# Designing a minibinder for a Sphingomonas Panacea domain

The target is the antitoxin SocA-like Panacea domain-containing protein from Sphingomonas.

Target sequence: MAYPPLAIANSILVEAHAQGKQLTIMQLLKLVYISHGWSLGLLHRPLVNESPEAWQHGPVFPSVYREFRSFGSRPITAMATSNFGLPYAAALDDAHRSVLKSVVSTYGDMHAFALSRITHESDTPWSHIYDDGRGSSKDIPDELIARHYLELAYKRPFVLSH

Starting binder sequence: DDDDDDFDGGFQDPEDFQIFVEEFVSYGKILYAEYLEENGLSGAPSDEELSKIVDYLVDTIIEELFFTNLTDKAIKRIKKALKEALR

Predicted structure:
């Protein structure tokens, strides 16, 4: 089962808090994308039920950006809530929870721009779609993301946390 | 006026660019601290030396992270912002 972007963003924020880590919006955007990528590459199923878009500063789930952009570059201190004040939530199974936990553990202390090396290098799903700006704001298909992360998993195994 | 003519090729909203600049500056500060340590430098460089370090750091970040669609005006704003933050 795949989940809305804001539910995954909240789940990452909860996990980061549990690990004693603070995230900016730019870190959060990267971690949502990276979690989705490893879910596709390691679990062969999507984590997020929407496609990210190719923006100048990387792959972005637009609803996550819009919700948290009010923090600017400051650490995010509140979860996203619905119009009724309920936080967006995902009932993650053990495998998806393990992916999130491992992503936060591995990447959660890295600056957003350090994380951009993972998403912005030549021959990545983002770079293929962004195409030096010609593909700005276009969807990055899960097939491209899955192929890339499957290849990464083969070359450099990502160890899931227990 | 002319500061509103071009929001950096790919940024639609000035607030989006400002968030990007702030993240760029925060990363630039990290690299600046590493640069000083690696070169055995302490204290404040001269204004001219600071400008050269800022040019180097910003150009390196742009190249390494493939920020290929930034305009010259955007790069100038980023360099100004980083220099001011490092003073």
């Amino acid at each position: 089962m795949a989940y809305p972007p804001l539910a995954i963003a909240n789940s990452i924020l909860v996990e980061a808090h549990a690990q004693g880590k603070q995230l900016t919006i730019m870190q959060l955007l990267k971690l949502v994308y990276i979690s989705h990528g490893w879910s596709l590459g390691l679990l062969h199923r999507p984590l997020v039920n929407e496609s990210p878009e190719a923006w100048q500063h990387g792959p972005v789930f637009p609803s996550v950006y819009r919700e948290f952009r009010s923090f600017g570059s400051r650490p995010i201190t509140a979860m996203a809530t619905s119009n009724f004040g309920l936080p967006y939530a995902a009932a993650l199974d053990d495998a998806h929870r393990s992916v999130l936990k491992s992503v936060v553990s591995t990447y959660g202390d890295m600056h957003a721009f350090a994380l951009s090396r993972i998403t912005h290098e030549s021959d990545t799903p983002w770079s293929h779609i962004y195409d030096d700006g010609r593909g700005s704001s276009k969807d990055i298909p899960d097939e491209l993301i899955a192929r890339h992360y499957l290849e990464l998993a083969y070359k450099r195994p990502f160890v899931l946390s227990h | 006026d002319d500061d509103d003519d071009d929001f950096d090729g790919g940024f639609q909203d000035p607030e989006d660019f400002q968030i990007f600049v702030e993240e760029f500056v925060s990363y630039g500060k990290i690299l600046y601290a590493e640069y000083l340590e690696e070169n055995g430098l302490s204290g404040a460089p001269s204004d001219e030396e600071l400008s050269k370090i800022v040019d180097y750091l910003v150009d390196t970040i742009i190249e390494e992270l493939f920020f290929t669609n930034l305009t010259d005006k955007a790069i100038k704003r980023i360099k100004k912002a980083l220099k001011e933050a490092l003073r």

Every structure and binding effect described here is computed, and none is measured.

## Helix 1 and the loop after helix 2

Does D16→E, in the binder's first helix, raise binding?

Result: It does, by prediction, and this variant becomes the incumbent, the design that further replacements build on. D16 contacts target Y65 and forms a salt bridge with target R69. E16 gives up that bridge but stays against Y65, packs against target W55 and H57, and hydrogen-bonds to H57. Binder Q12 and D13 also gain contacts. The extra methylene probably lets the acid reach better partners.

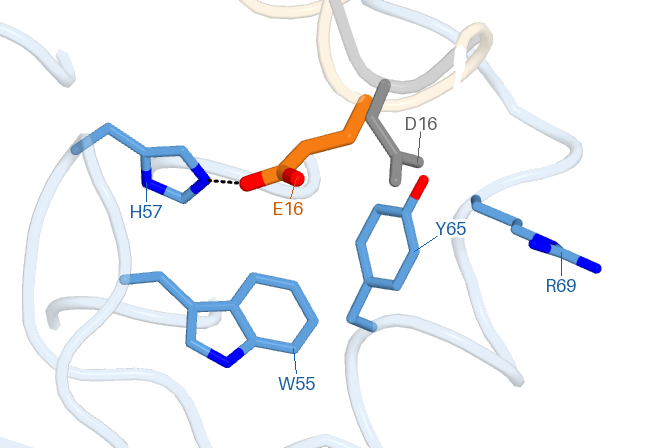
D16→E beside target W55, H57, Y65 and R69, with the old side chain gray, the new one orange and target residues blue. Only one of the repeated predictions is pictured each time, with dashes for its possible hydrogen bonds; the discussion ignores those that don't recur across predictions.

Is the interaction likely to be reinforced by T68→N, in the binder's loop after helix 2?

Result: No, it is likely left as is. The hydrogen bond to target D132 disappears, suggesting that it contributes little here.

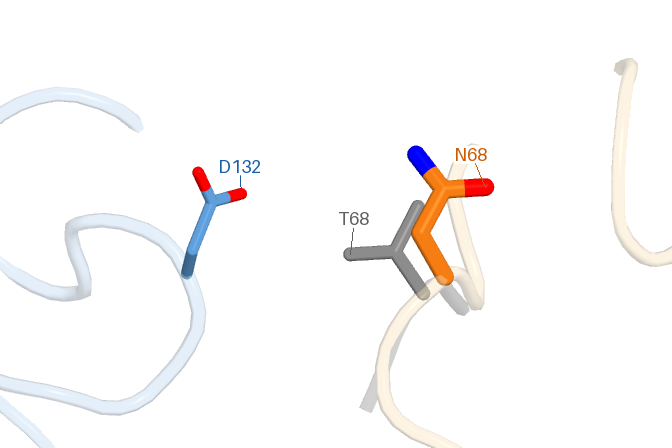
T68→N beside target D132.

Do F11→Q in the binder's opening loop and F20→M, E23→F and S26→N in helix 1 reduce affinity?

Result: Yes, predicted affinity falls sharply. In the incumbent, F11 rests on target Q56, F20 on target H57 and F113, and both E23 and S26 hydrogen-bond to target H111. The variant cannot be placed reliably, so lost aromatic packing and polar bonds are only plausible causes.

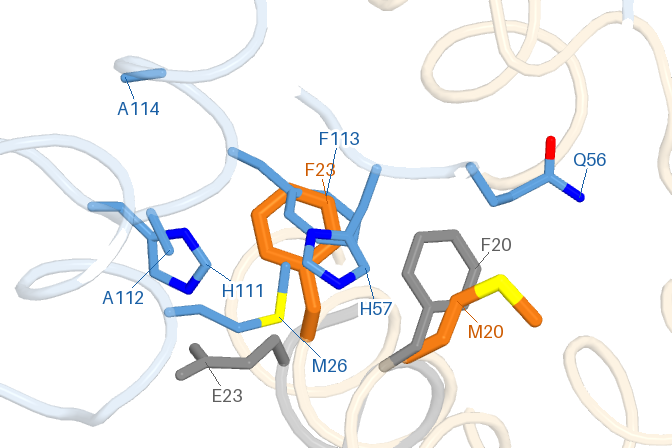
E23→F and F20→M, laid onto the earlier pose, near target M26, H57, H111 and F113.

Weaker or stronger: the binder with F66→H, just after helix 2?

Result: Neither, as modelled. F66 lies against target H120 and E121. Histidine keeps the H120 packing and bonds to that residue's backbone, apparently an even trade.

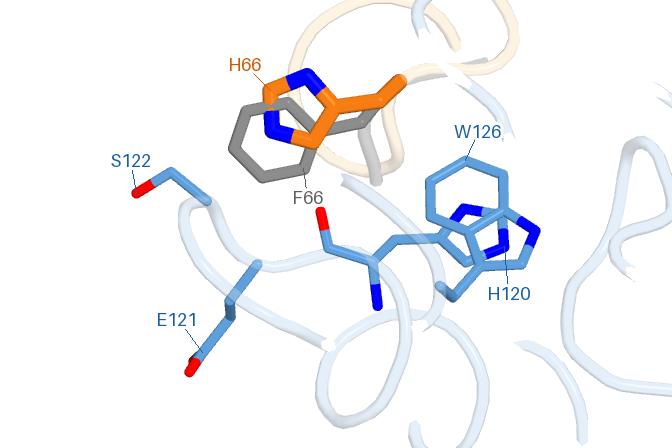
F66→H near target H120, E121, S122 and W126.

## Helix 3 and the loop leading into it

Does R77→K, in helix 3, make this a weaker binder?

Result: No, predicted binding is about the same. Both side chains are positive, and neither holds a steady contact with the target.

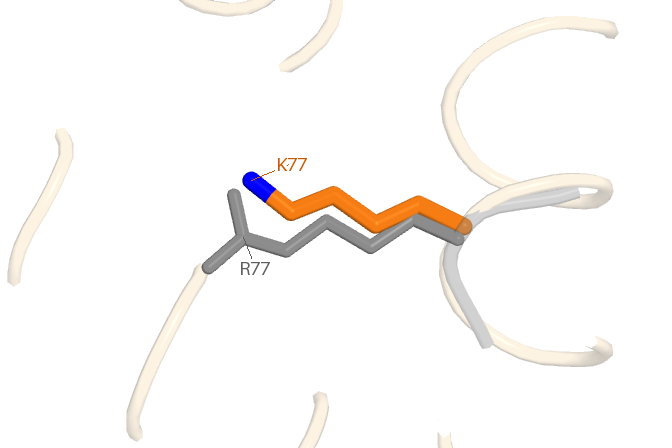
R77→K, with no target residue near enough to draw.

Do F66→H and N69→L in the loop, together with D72→K and R77→K in helix 3, raise binding?

Result: They do, by prediction, and all four enter the new incumbent. H66 now rests on target W126. L69 loses asparagine's hydrogen bond to target Y130 but packs against both Y130 and G133, keeping its backbone bond to target Q56. Binder F67 and T68 gain contacts with Q56, while positions 72 and 77 make no steady contact. A better-seated loop is the likely explanation, though no single replacement can claim it.

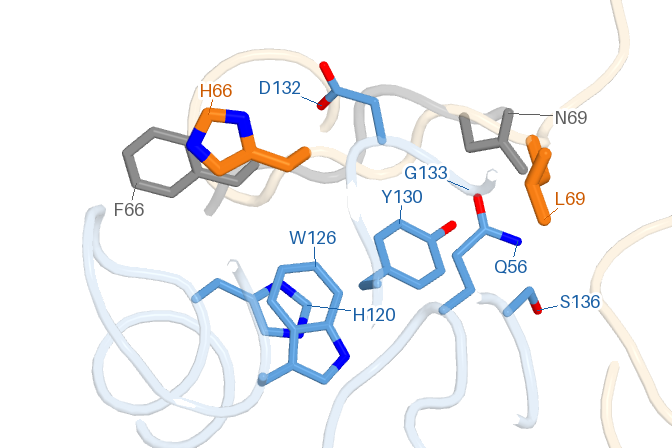
N69→L and F66→H near target Q56, H120, W126, Y130 and G133.

## Helix 1 and its aromatic side chains

Is the interaction likely to be reinforced by D13→L and L70→K in the binder's loops, with E15→V and Y27→T in helix 1?

Result: No, it is likely badly undermined. Binder D13 and E15 pair with target R69, Y27 engages target H111, F113 and R117, and L70 lies against target Q56. No dependable bound structure emerges for the variant. Removing the acids and the large ring could each be costly.

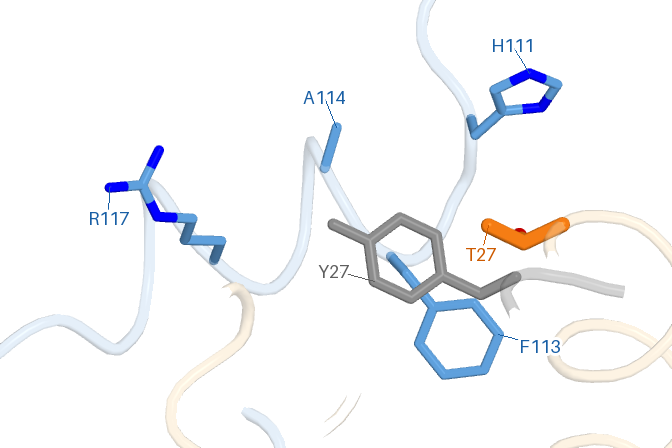
Y27→T near target H111, F113, A114 and R117.

Do E16→D, F20→Y and F24→L in helix 1, plus E64→S in helix 2, reduce affinity?

Result: Yes, computed affinity drops steeply. D16 returns to its original partners, and the contacts gained earlier by binder Q12 and D13 vanish. S64 loses the salt bridge to target R117. Y20 and L24 keep their predecessors' partners, though perhaps with a poorer fit. The reversal at 16 probably explains part of the loss.

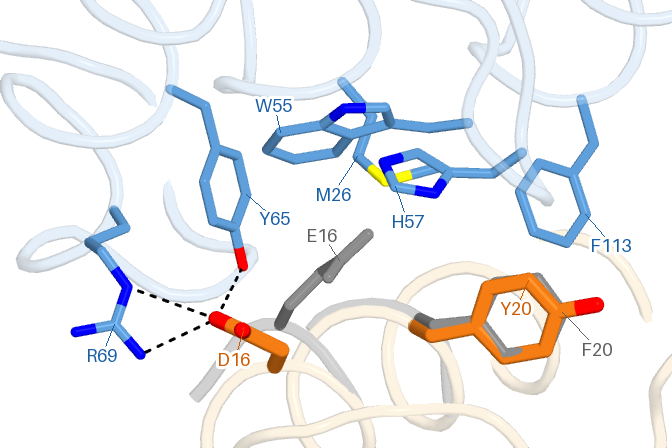
E16→D and F20→Y near target W55, H57, Y65, R69 and F113.

Weaker or stronger: the binder with F20→W and F24→H in helix 1, and H66→R and F67→L in the loop?

Result: Much weaker, as modelled. W20 and H24 still meet target F113, but R66 leaves target W126 and only grazes target S122. L67 keeps none of phenylalanine's packing against target Q56, H57, F113 and H120. The loop appears to lose its grip, although the helix replacements may also hurt.

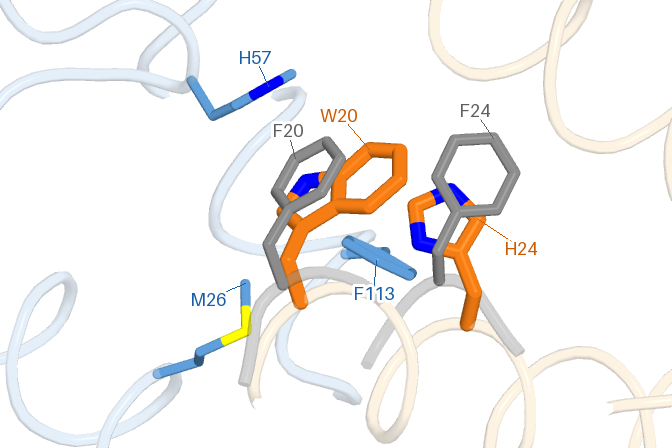
F20→W and F24→H near target M26, H57 and F113.

Does F17→Y, in helix 1, make this a weaker binder?

Result: No, expected binding is essentially unchanged. Neither ring steadily touches the target, so the added hydroxyl presumably has little to offer.

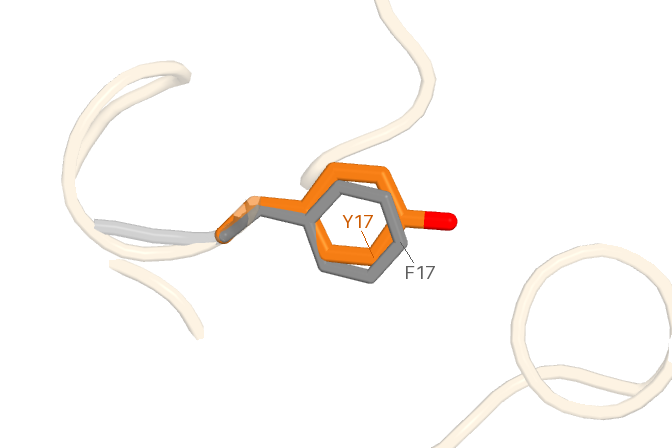
F17→Y, with no target residue close enough to show.

## The binder's loops

Do F7→K and D8→A in the opening loop, combined with the reversals H66→F and L69→N, raise binding?

Result: They don't; they lower predicted binding. Positions 7 and 8 have no steady partners before or after. F66 moves from target W126 back to H120 and E121, N69 loses target G133, and binder F67 and T68 let go of target Q56. This points to the paired reversals.

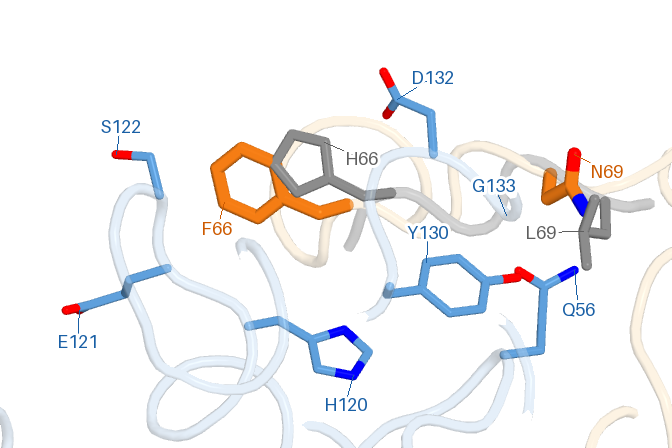
L69→N and H66→F near target Q56, H120, E121, Y130 and G133.

Is the interaction likely to be reinforced by L69→F alone?

Result: No, it is likely undermined. The ring packs against target Q56 but loses the backbone bond to it, along with leucine's packing against target Y130 and G133. Nearby, binder F67 loses target Q56, H57 and H120. Phenylalanine is also hydrophobic, but its bulk seems to unseat the loop.

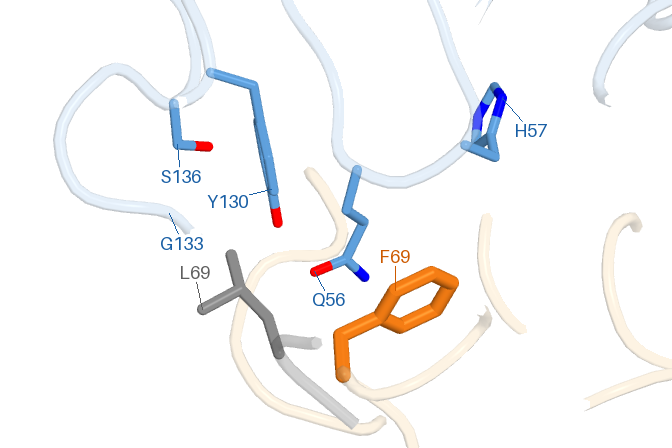
L69→F near target Q56, H57, Y130 and G133.

Does F7→K by itself reduce the binder's affinity?

Result: No, computed affinity stays about level. Neither residue in this opening-loop position engages the target steadily, which supports the view that it was a bystander in the earlier combination.

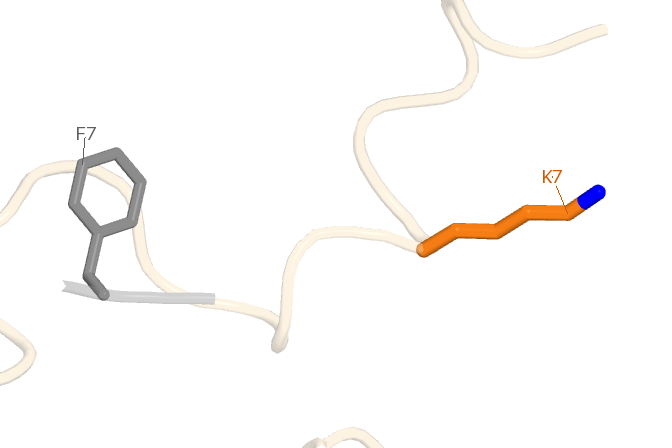
F7→K, with the old binder laid onto the new pose and no target residue near enough to draw.

## The helices and adjoining loops

Weaker or stronger: the binder with E64→D, in helix 2?

Result: Neither, by prediction. The shorter acid only brushes target R117 instead of forming a salt bridge, so that bridge appears dispensable.

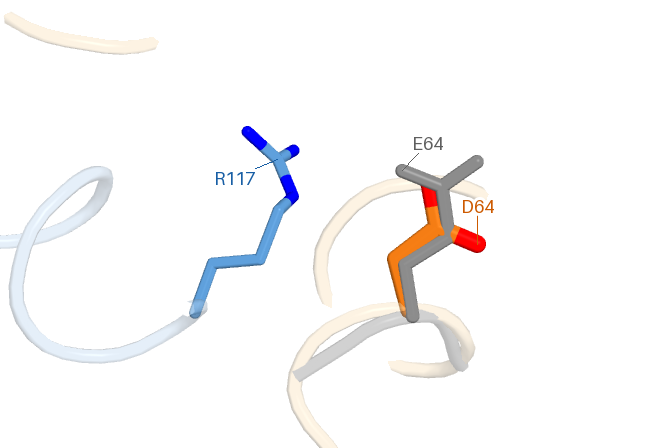
E64→D beside target R117.

Do D1→S at the N-terminus, H66→F and L69→N in the loop, and A81→S in helix 3 make this a weaker binder?

Result: Yes, it is modelled as weaker. Positions 1 and 81 make no steady contact. Again the loop loses target W126 and G133, and binder F67 and T68 release target Q56. The same reversals fare worse with different companions, strengthening the case for H66 and L69 as a pair.

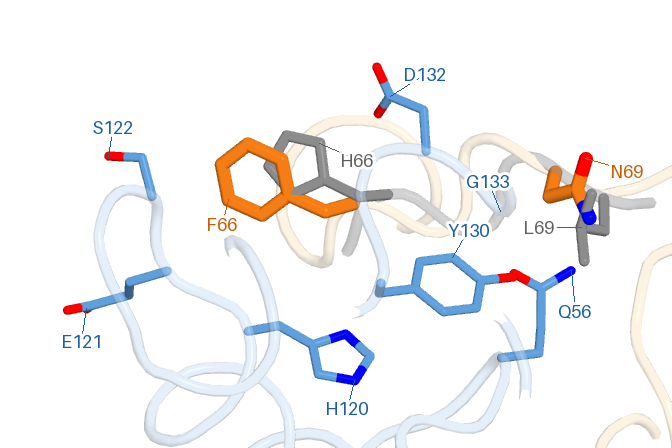
L69→N and H66→F near target Q56, H120, S122, Y130 and G133.

Does I19→E, in helix 1, raise binding?

Result: It doesn't; predicted binding falls a long way. I19 nestles among target I25, M26, R69 and G72. Glutamate keeps only G72 and adds a hydrogen bond to target Y65, while binder D13 loses its hold on Y65. Putting a charge where a branched hydrocarbon packed probably costs far more than the new bond returns.

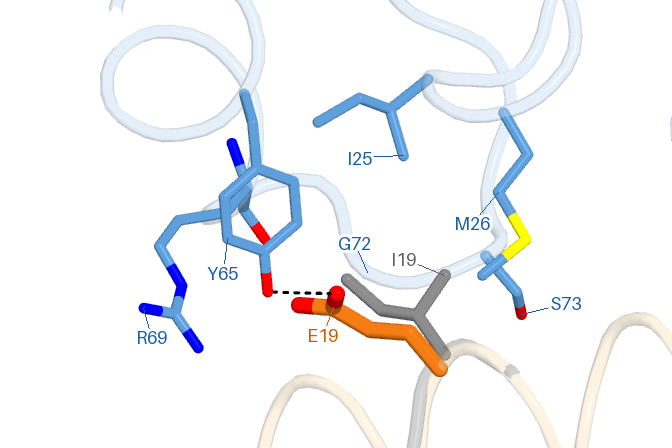
I19→E among target I25, M26, Y65, R69 and G72.

## What the target asks of a binder

The best design carries D16→E, F66→H, N69→L, D72→K and R77→K. It is predicted to bind far better than the starting design, with a confidently modelled interface.

Final binder sequence: DDDDDDFDGGFQDPEEFQIFVEEFVSYGKILYAEYLEENGLSGAPSDEELSKIVDYLVDTIIEELHFTLLTKKAIKKIKKALKEALR

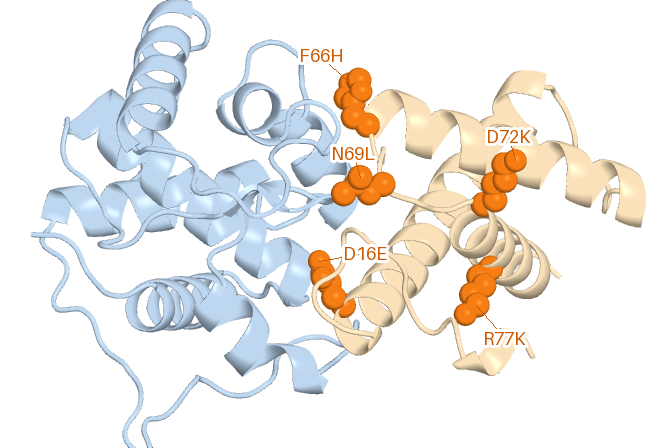
The final complex, with the target pale blue, the binder pale orange and side chains that differ from the start as orange spheres.

On binder helix 1, the predictions favor glutamate over aspartate at 16, reaching target W55 and H57, and a hydrophobic side chain at 19, against target I25 and M26. Single replacements support both choices. The predictions also favor keeping aromatic F20, F24 and Y27 around target F113, acidic D13 and E15 beside target R69, and polar E23 and S26 at target H111, though that evidence comes only from grouped replacements.

In the loop after helix 2, they favor H66 together with L69, facing target W126, Y130 and G133, with aromatic F67 retained and the backbone bonded to target Q56. Binder positions 7, 17, 64, 68 and 77 tolerate the single replacements tried. The changes to avoid, by these predictions, are an acid at 19, a bulky ring at 69, and altering several interface aromatics or acids at once.